# Nanobody mutants against a CBS domain-containing protein

The target is a CBS domain-containing protein from the TACK group.

Target sequence: MKVEDYMTTEVVIVDEEKSVADIAVIMGRERIGSVIVASGGKPKGIFTERDLLTTFLKEGKSLAVAVKEYASTPLIVAPAGISIYEAAYIMADKHIRRLPLVEEEELVGIITARDLVEAYAK

Starting nanobody, numbered sequentially along the chain: EVQLVESGGGVVQPGGSLRLSCVASRIIYTVLRYAWYRQTPGNQRDWLATIRYSKSAEYADSVKGRFTVSRDNAKNTVYLQMNSLRPEDTALYYCRDERKGYWGQGTLVTVSS

All structures and binding outcomes here are predictions from a modelled interface, not measurements.

## CDR1 and position 99 of CDR3

The first mutant changes binder Ile28 to Pro, Tyr29 to His and Leu32 to Tyr. The starting design has no reliable placement on the target, so the old residues' contacts are unknown. Introduce these mutations and what you get is a decline in predicted binding. The mutant's placement is also uncertain, and the start remains the running best.

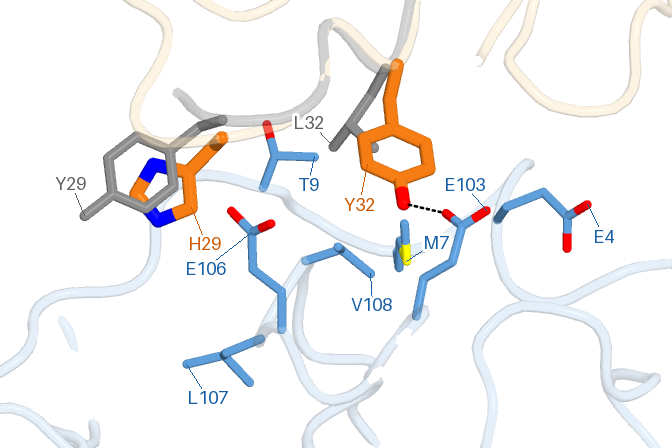
Binder Leu32 to Tyr and Tyr29 to His near target Thr9, Leu107 and Val108, with the old binder overlaid on the new pose, old side chains gray, new ones orange and target residues blue. In every panel, a dashed line is a polar contact in that particular model; the text goes by what most predictions agree on, which may be fewer bonds.

Binder Thr30 goes to Pro and Arg99 to Ser, again from unknown contacts. The expected effect on affinity is detrimental. Proline removes a backbone hydrogen-bond donor, but there is no trustworthy pose to show whether that matters here.

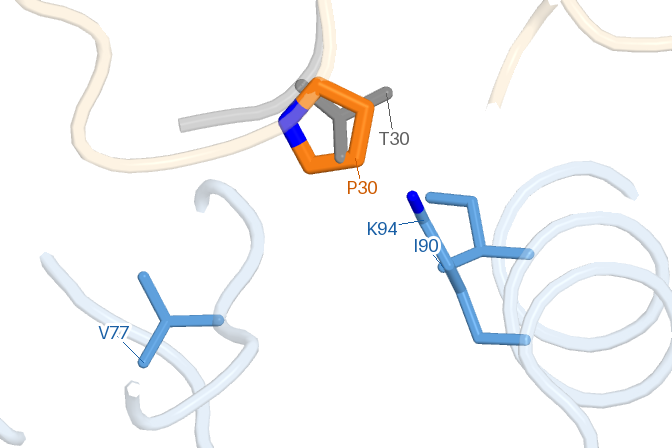
Binder Thr30 to Pro near target Val77, Ile90 and Lys94, with the old binder overlaid on the new pose.

Binder Arg33 goes to Leu and Arg99 to Gln, removing positive charges that have no known partners. This mutant probably binds less strongly, by prediction. It finds no dependable position on the target, so contacts cannot explain the result.

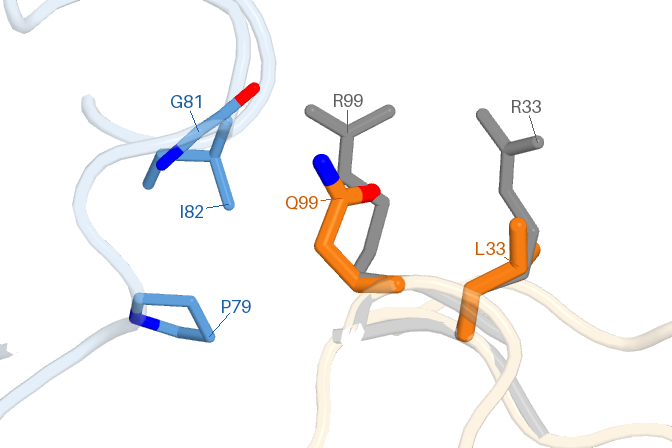
Binder Arg99 to Gln and Arg33 to Leu near target Pro79, Gly81 and Ile82, with the old binder overlaid on the new pose.

Binder Val31 goes to Ile and Leu32 to Phe, enlarging neighbouring hydrophobic residues whose contacts are undefined. Make these mutations and modelled binding declines. The pose stays unresolved, and the start is still the running best.

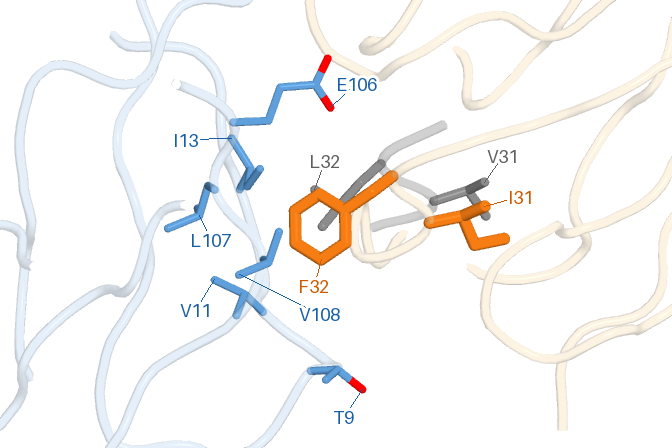
Binder Leu32 to Phe and Val31 to Ile, with target Val11, Ile13, Leu107 and Val108.

## The CDR loops and the target stretch from Thr9 to Ile13

Binder Ser56 goes to Lys in CDR2 and Lys100 to Asn in CDR3, neither with a known prior contact. The predicted effect on affinity is beneficial, and this mutant becomes the running best. A credible pose appears, in which binder Asn100 hydrogen-bonds to target Thr9 while binder Lys56 has no consistent partner. A neutral amide suits a threonine neighbour and may explain the gain, though the mutations are not tested separately.

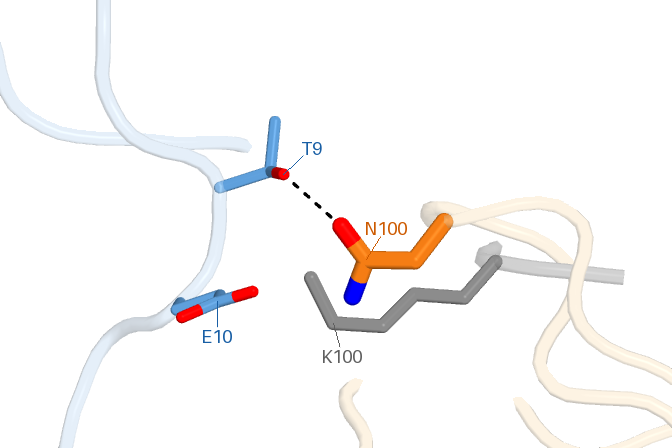
Binder Lys100 to Asn, with target Thr9 and Glu10.

Binder Leu32 goes to Phe and Tyr34 to Arg. The leucine rests against target Ile13, Leu107 and Val108, while the tyrosine makes no lasting contact. The mutant is predicted to bind much less strongly. Its placement becomes uncertain, possibly because a rigid ring fits this aliphatic patch poorly, although the added charge could also contribute.

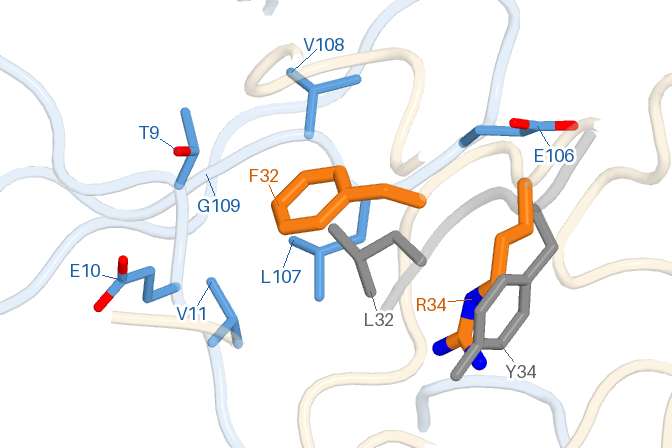
Binder Leu32 to Phe and Tyr34 to Arg, with target Val11, Glu106, Leu107 and Val108.

Binder Ser54, which just grazes target Gly41, goes to Asp, and binder Asn100, hydrogen-bonded to target Thr9, also goes to Asp. Introduce both and the result is a large decline in predicted binding. No reliable pose remains. Repulsion is a plausible cause, since the site is lined by target Glu10 and Glu103 through Glu106.

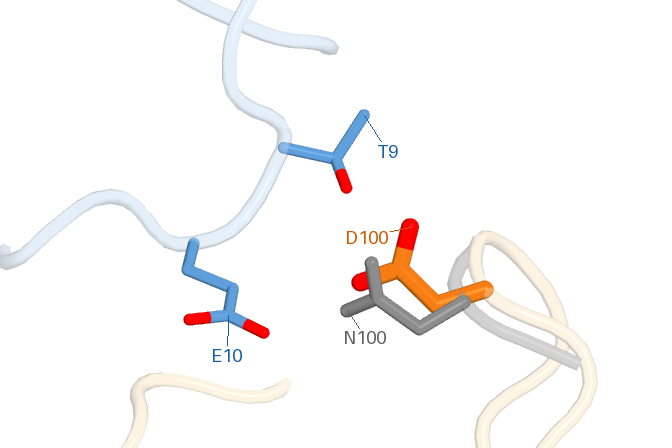
Binder Asn100 to Asp, overlaid on the earlier pose beside target Thr9 and Glu10.

Binder Thr30 goes to Ile and Ser54 to Glu. The threonine pairs backbone to backbone with target Val11, hydrogen-bonds through its side chain to the backbone of target Val11 and Ile13, and leans on that isoleucine. The serine skims target Gly41. The expected effect on affinity is strongly detrimental. New contacts cannot be assigned, but losing the threonine hydroxyl and bringing an acid to an acidic surface may both hurt.

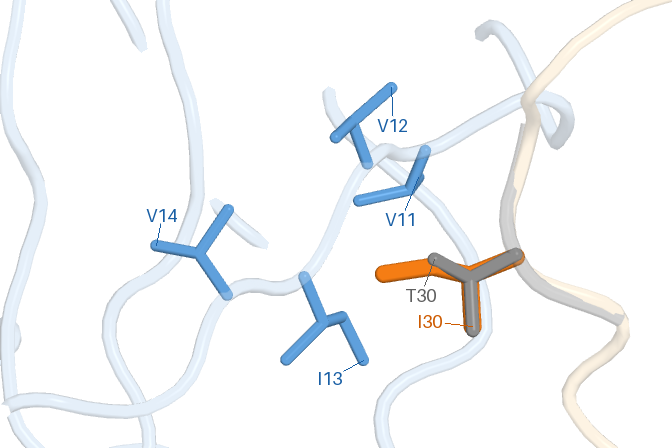
Binder Thr30 to Ile, overlaid on the earlier pose beside target Val11, Val12 and Ile13.

Binder Tyr29 goes to Arg and Arg99 to Tyr. The old tyrosine lies against target Glu10 and Val11, and the old arginine forms a salt bridge with target Glu103 and touches target Val108. The modelled mutant probably binds less strongly. Its pose is too uncertain to show which half of the exchange is responsible.

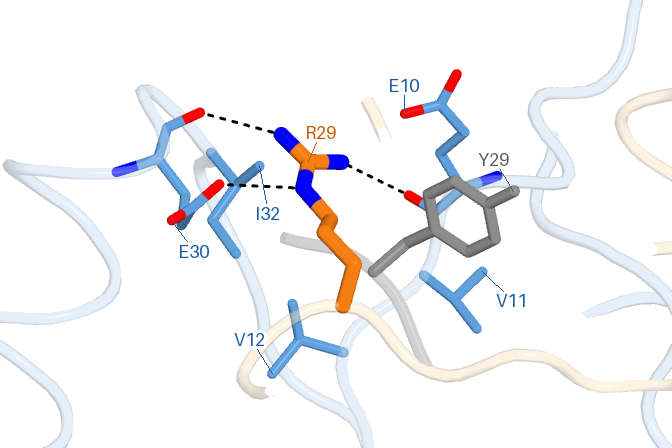
Binder Tyr29 to Arg, with target Glu10, Val11 and Glu30.

Binder Tyr34 goes to Trp, Tyr53 to Phe and Arg99 to Pro. Beforehand, position 34 has no stable target contact, position 53 sits on target Ile13 and Gly41, and position 99 pairs with target Glu103 and touches target Val108. Introduce these mutations and what you get is a large improvement in predicted binding. All three are carried into the running best.

Binder Trp34 still lacks a regular partner, Phe53 extends its contacts to target Ala38, and Pro99 settles against target Thr9. Elsewhere, binder Ile28 meets target Val12, binder Ser54 hydrogen-bonds to target Glu106, and binder Asn100 nestles against target Thr9. The salt bridge at position 99 disappears, as do those from binder Arg33 and Arg52 to target Glu106 and the side-chain bond from binder Thr30 to target Val11. A closer fit seems to outweigh these polar losses, but no single mutation can take the credit.

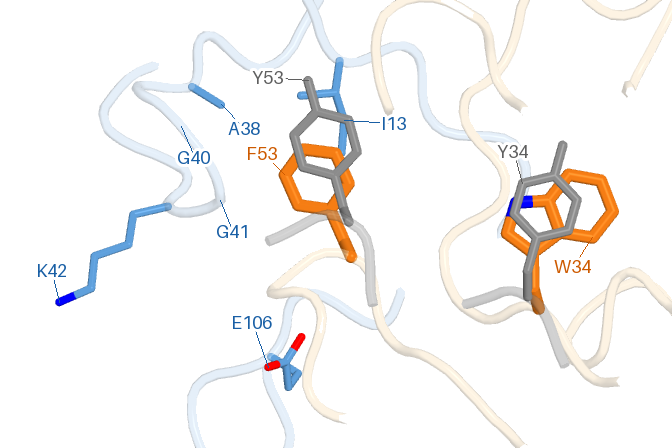
Binder Tyr53 to Phe and Tyr34 to Trp, with target Ile13, Ala38, Gly41 and Glu106.

## CDR1 and CDR2 across the target strands

Binder Leu32 goes to Phe and Ser54 to Asn. The leucine contacts target Leu107 and Val108, and the serine hydrogen-bonds to target Glu106 through both backbone and side chain. The computed effect on affinity is strongly detrimental. The binder no longer has a well-defined position. Every mutant with Phe32 has fared worse, which suggests a poor fit for the ring, although it always comes with another mutation.

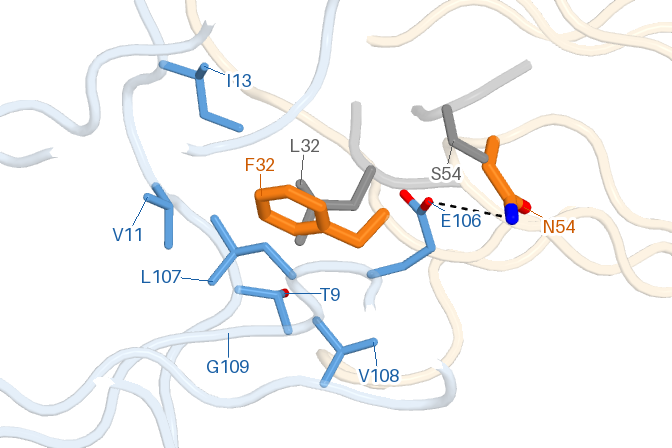
Binder Leu32 to Phe and Ser54 to Asn, with target Ile13, Glu106, Leu107 and Val108.

Binder Tyr29 goes to Phe, Thr30 to Ile and Phe53 to His. The tyrosine covers target Glu10 and Val11, the threonine bonds to the backbone of target Val11 and touches target Ile13, and the phenylalanine spans target Ile13, Ala38 and Gly41. This mutant is expected to bind much less strongly.

Binder Phe29 keeps target Glu10 but trades target Val11 for Val12, Glu30 and Ile32. Binder Ile30 preserves the threonine's contacts, His53 retains only target Ile13, and binder Leu32 loses target Leu107. Thinner hydrophobic packing around binder positions 32 and 53 may account for the drop.

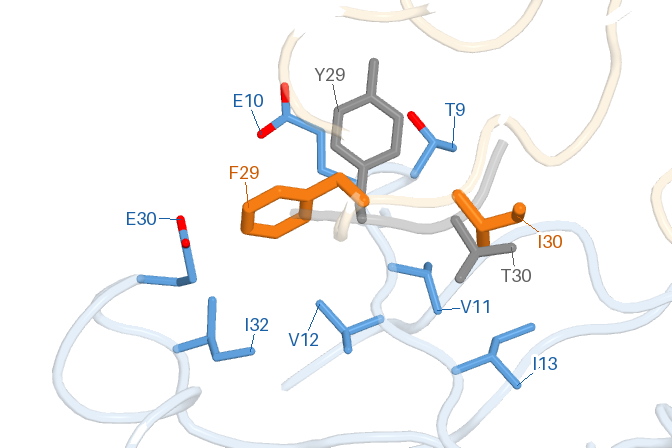
Binder Tyr29 to Phe and Thr30 to Ile, with target Glu10, Val11, Ile13, Glu30 and Ile32.

Binder Tyr29, against target Glu10 and Val11, goes to His, and binder Ser54, hydrogen-bonded to target Glu106, goes to Leu. Make both mutations and predicted binding improves, giving a new running best.

Binder His29 keeps the tyrosine's partners. Leu54 retains the backbone bond to target Glu106 and lies along target Lys42 and Glu106. Binder Arg52 gains a salt bridge with target Glu103, while binder Phe53 gains a backbone bond to target Glu106 and leaves target Ala38 and Gly41. Binder Ile28 leaves target Val12. Lysine and glutamate have nonpolar stems that leucine can cover, a plausible source of the gain, though His29 may share in it.

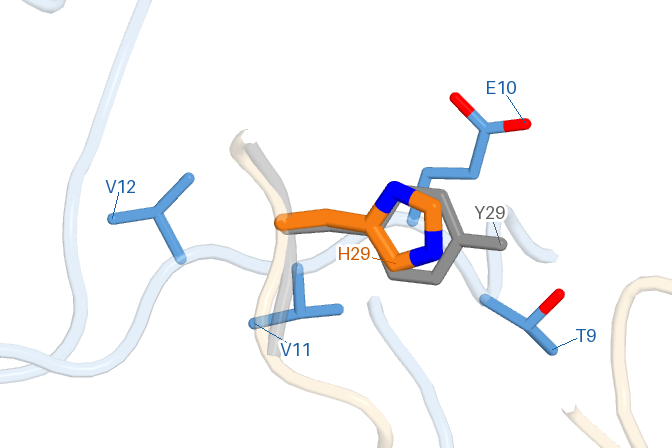
Binder Tyr29 to His, with target Thr9, Glu10, Val11 and Val12.

## The charged rim and the patch around target Val108

Binder Leu54, alongside target Lys42 and Glu106, goes to Arg, and binder Pro99, against target Thr9, goes to Leu. The predicted effect on affinity is strongly detrimental.

Binder Arg54 keeps the leucine's contacts and adds a salt bridge with target Glu106, but its charge comes close to target Lys42. Binder Leu99 touches target Thr9 and Val108 and bonds to the former through its backbone. Binder Arg33 takes over target Glu103 as binder Arg52 moves to target Glu104. Repulsion from the lysine, or the loss of proline's rigidity, may outweigh the added contacts.

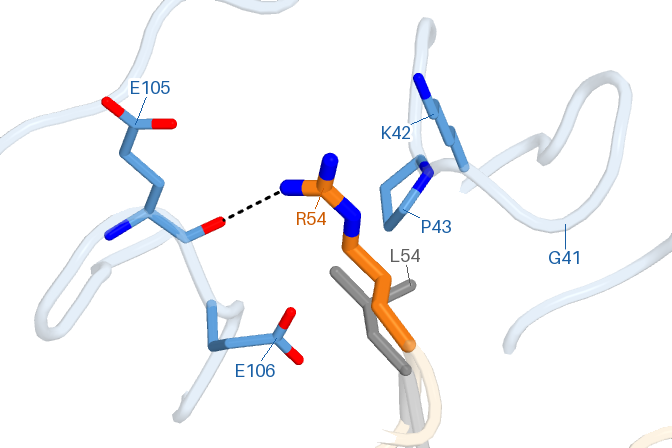
Binder Leu54 to Arg, with target Gly41, Lys42 and Glu106.

Binder Leu32 goes to Ile and Arg52 to Lys. The leucine sits among target Val11, Leu107 and Val108, while the arginine forms a salt bridge with target Glu103 and rests on target Glu106. The modelled mutant probably binds less strongly. Binder Ile32 reaches only target Val108, and binder Lys52 stays on target Glu106 but loses the salt bridge. Even conservative mutations appear costly here, perhaps because branching and reach must match the surface.

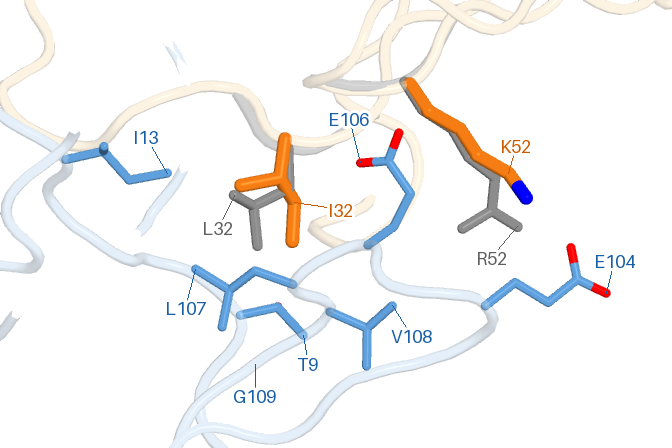
Binder Leu32 to Ile and Arg52 to Lys, with target Glu104, Glu106, Leu107 and Val108.

Binder His29, on target Glu10 and Val11, goes to Arg, and binder Leu54, on target Lys42 and Glu106, returns to Ser. Introduce this pair and what you get is a decline in computed binding.

Binder Arg29 forms salt bridges with target Glu10 and Glu30 and bonds to the latter's backbone, but leaves target Val11. Binder Ser54 exchanges the leucine's packing for a side-chain hydrogen bond to target Glu106. Binder Ile28 and Asn100 pick up target Ile26 and Glu10 respectively, while binder Arg52 loses target Glu103. Charged groups pay to shed water, so the new salt bridges may not repay what is lost.

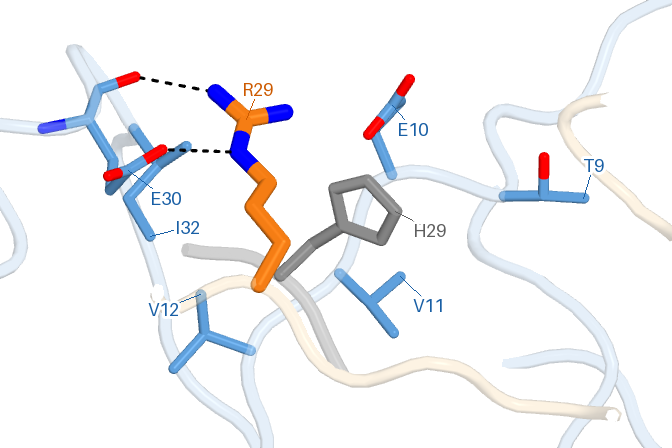
Binder His29 to Arg, with target Glu10, Val11 and Glu30.

Binder His29 goes to Tyr, Leu54 to Ser and Pro99 to Arg, restoring their starting identities. The histidine touches target Glu10 and Val11, the leucine target Lys42 and Glu106, and the proline target Thr9. The expected effect on affinity is strongly detrimental.

Binder Tyr29 keeps the same partners, Ser54 only brushes target Gly41, and Arg99 returns to target Glu103 and Val108. Binder Arg52 shifts from target Glu103 to Glu104, with which binder Lys56 loses a salt bridge. Binder Phe53 regains target Gly41 but loses its bond to target Glu106. A looser hold by CDR2 is a likely explanation.

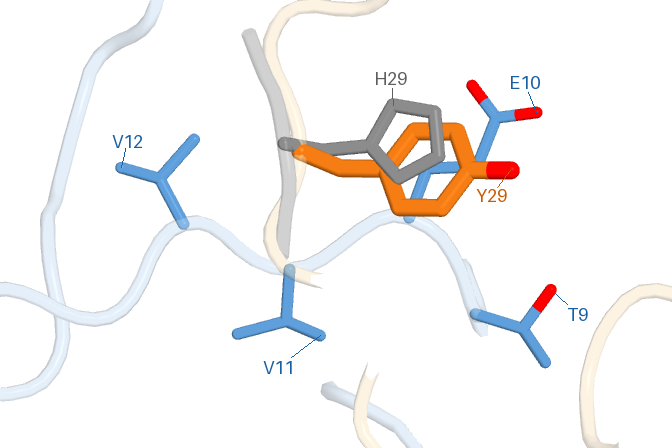
Binder His29 to Tyr, with target Thr9, Glu10, Val11 and Val12.

Binder Thr30 goes to Arg, Leu32 to Val and Lys55 to Asn. The threonine hydrogen-bonds to the target backbone at Val11 and Ile13, the leucine contacts target Val11, Leu107 and Val108, and the lysine scarcely reaches target Glu106. This mutant is predicted to bind much less strongly. It cannot be placed with confidence. Arginine may be too long to lie against the strand and valine too short to span the patch, but their effects are not separated.

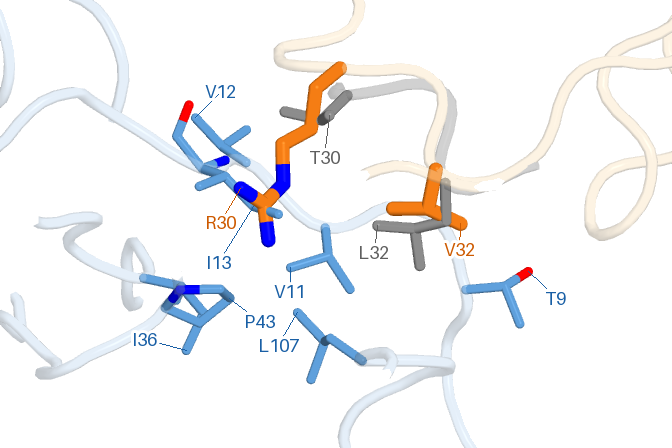
Binder Leu32 to Val and Thr30 to Arg, overlaid on the earlier pose beside target Val11, Ile13 and Leu107.

## The whole interface

The best design overall carries binder Tyr29 to His, Tyr34 to Trp, Tyr53 to Phe, Ser54 to Leu, Ser56 to Lys, Arg99 to Pro and Lys100 to Asn. Its interface is modelled with confidence, and its predicted binding is far better than that of the start.

Final sequence: EVQLVESGGGVVQPGGSLRLSCVASRIIHTVLRWAWYRQTPGNQRDWLATIRFLKKAEYADSVKGRFTVSRDNAKNTVYLQMNSLRPEDTALYYCRDEPNGYWGQGTLVTVSS

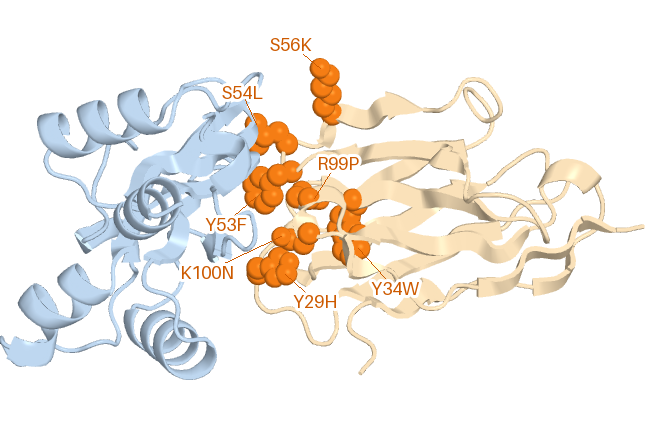
The final complex, with the target pale blue, the binder pale orange and side chains that differ from the start as orange spheres.

In CDR1, the predictions favor a close fit to the target strands. Binder Thr30 offers backbone and hydroxyl hydrogen bonds to the target backbone at Val11 and Ile13, and binder Leu32 covers target Val11, Leu107 and Val108. Every mutant that replaces either fares worse, though always alongside other mutations. Next to them, the compact ring of binder His29 lies on target Glu10 and Val11, and binder Ile28 touches target Glu30.

In CDR2, they favor hydrophobic residues flanked by positive charges. Binder Phe53 contacts target Ile13, binder Leu54 lies along target Lys42 and Glu106, and both bond to that glutamate through their backbones. Binder Arg52 and Lys56 pair with target Glu103 and Glu104 respectively. In CDR3, they favor compact, neutral Pro99 and Asn100 against target Thr9, with binder Tyr102 hydrogen-bonding to target Glu10. Binder Trp34 is carried along with no demonstrated role.

The predictions disfavor mutants with aromatic or beta-branched residues at binder position 32, acids at 54 or 100, and arginine at 29, 30 or 54. Although this site is acidic, extra salt bridges do not by themselves improve predicted binding, and side-chain fit and backbone hydrogen bonds appear to be the better guides.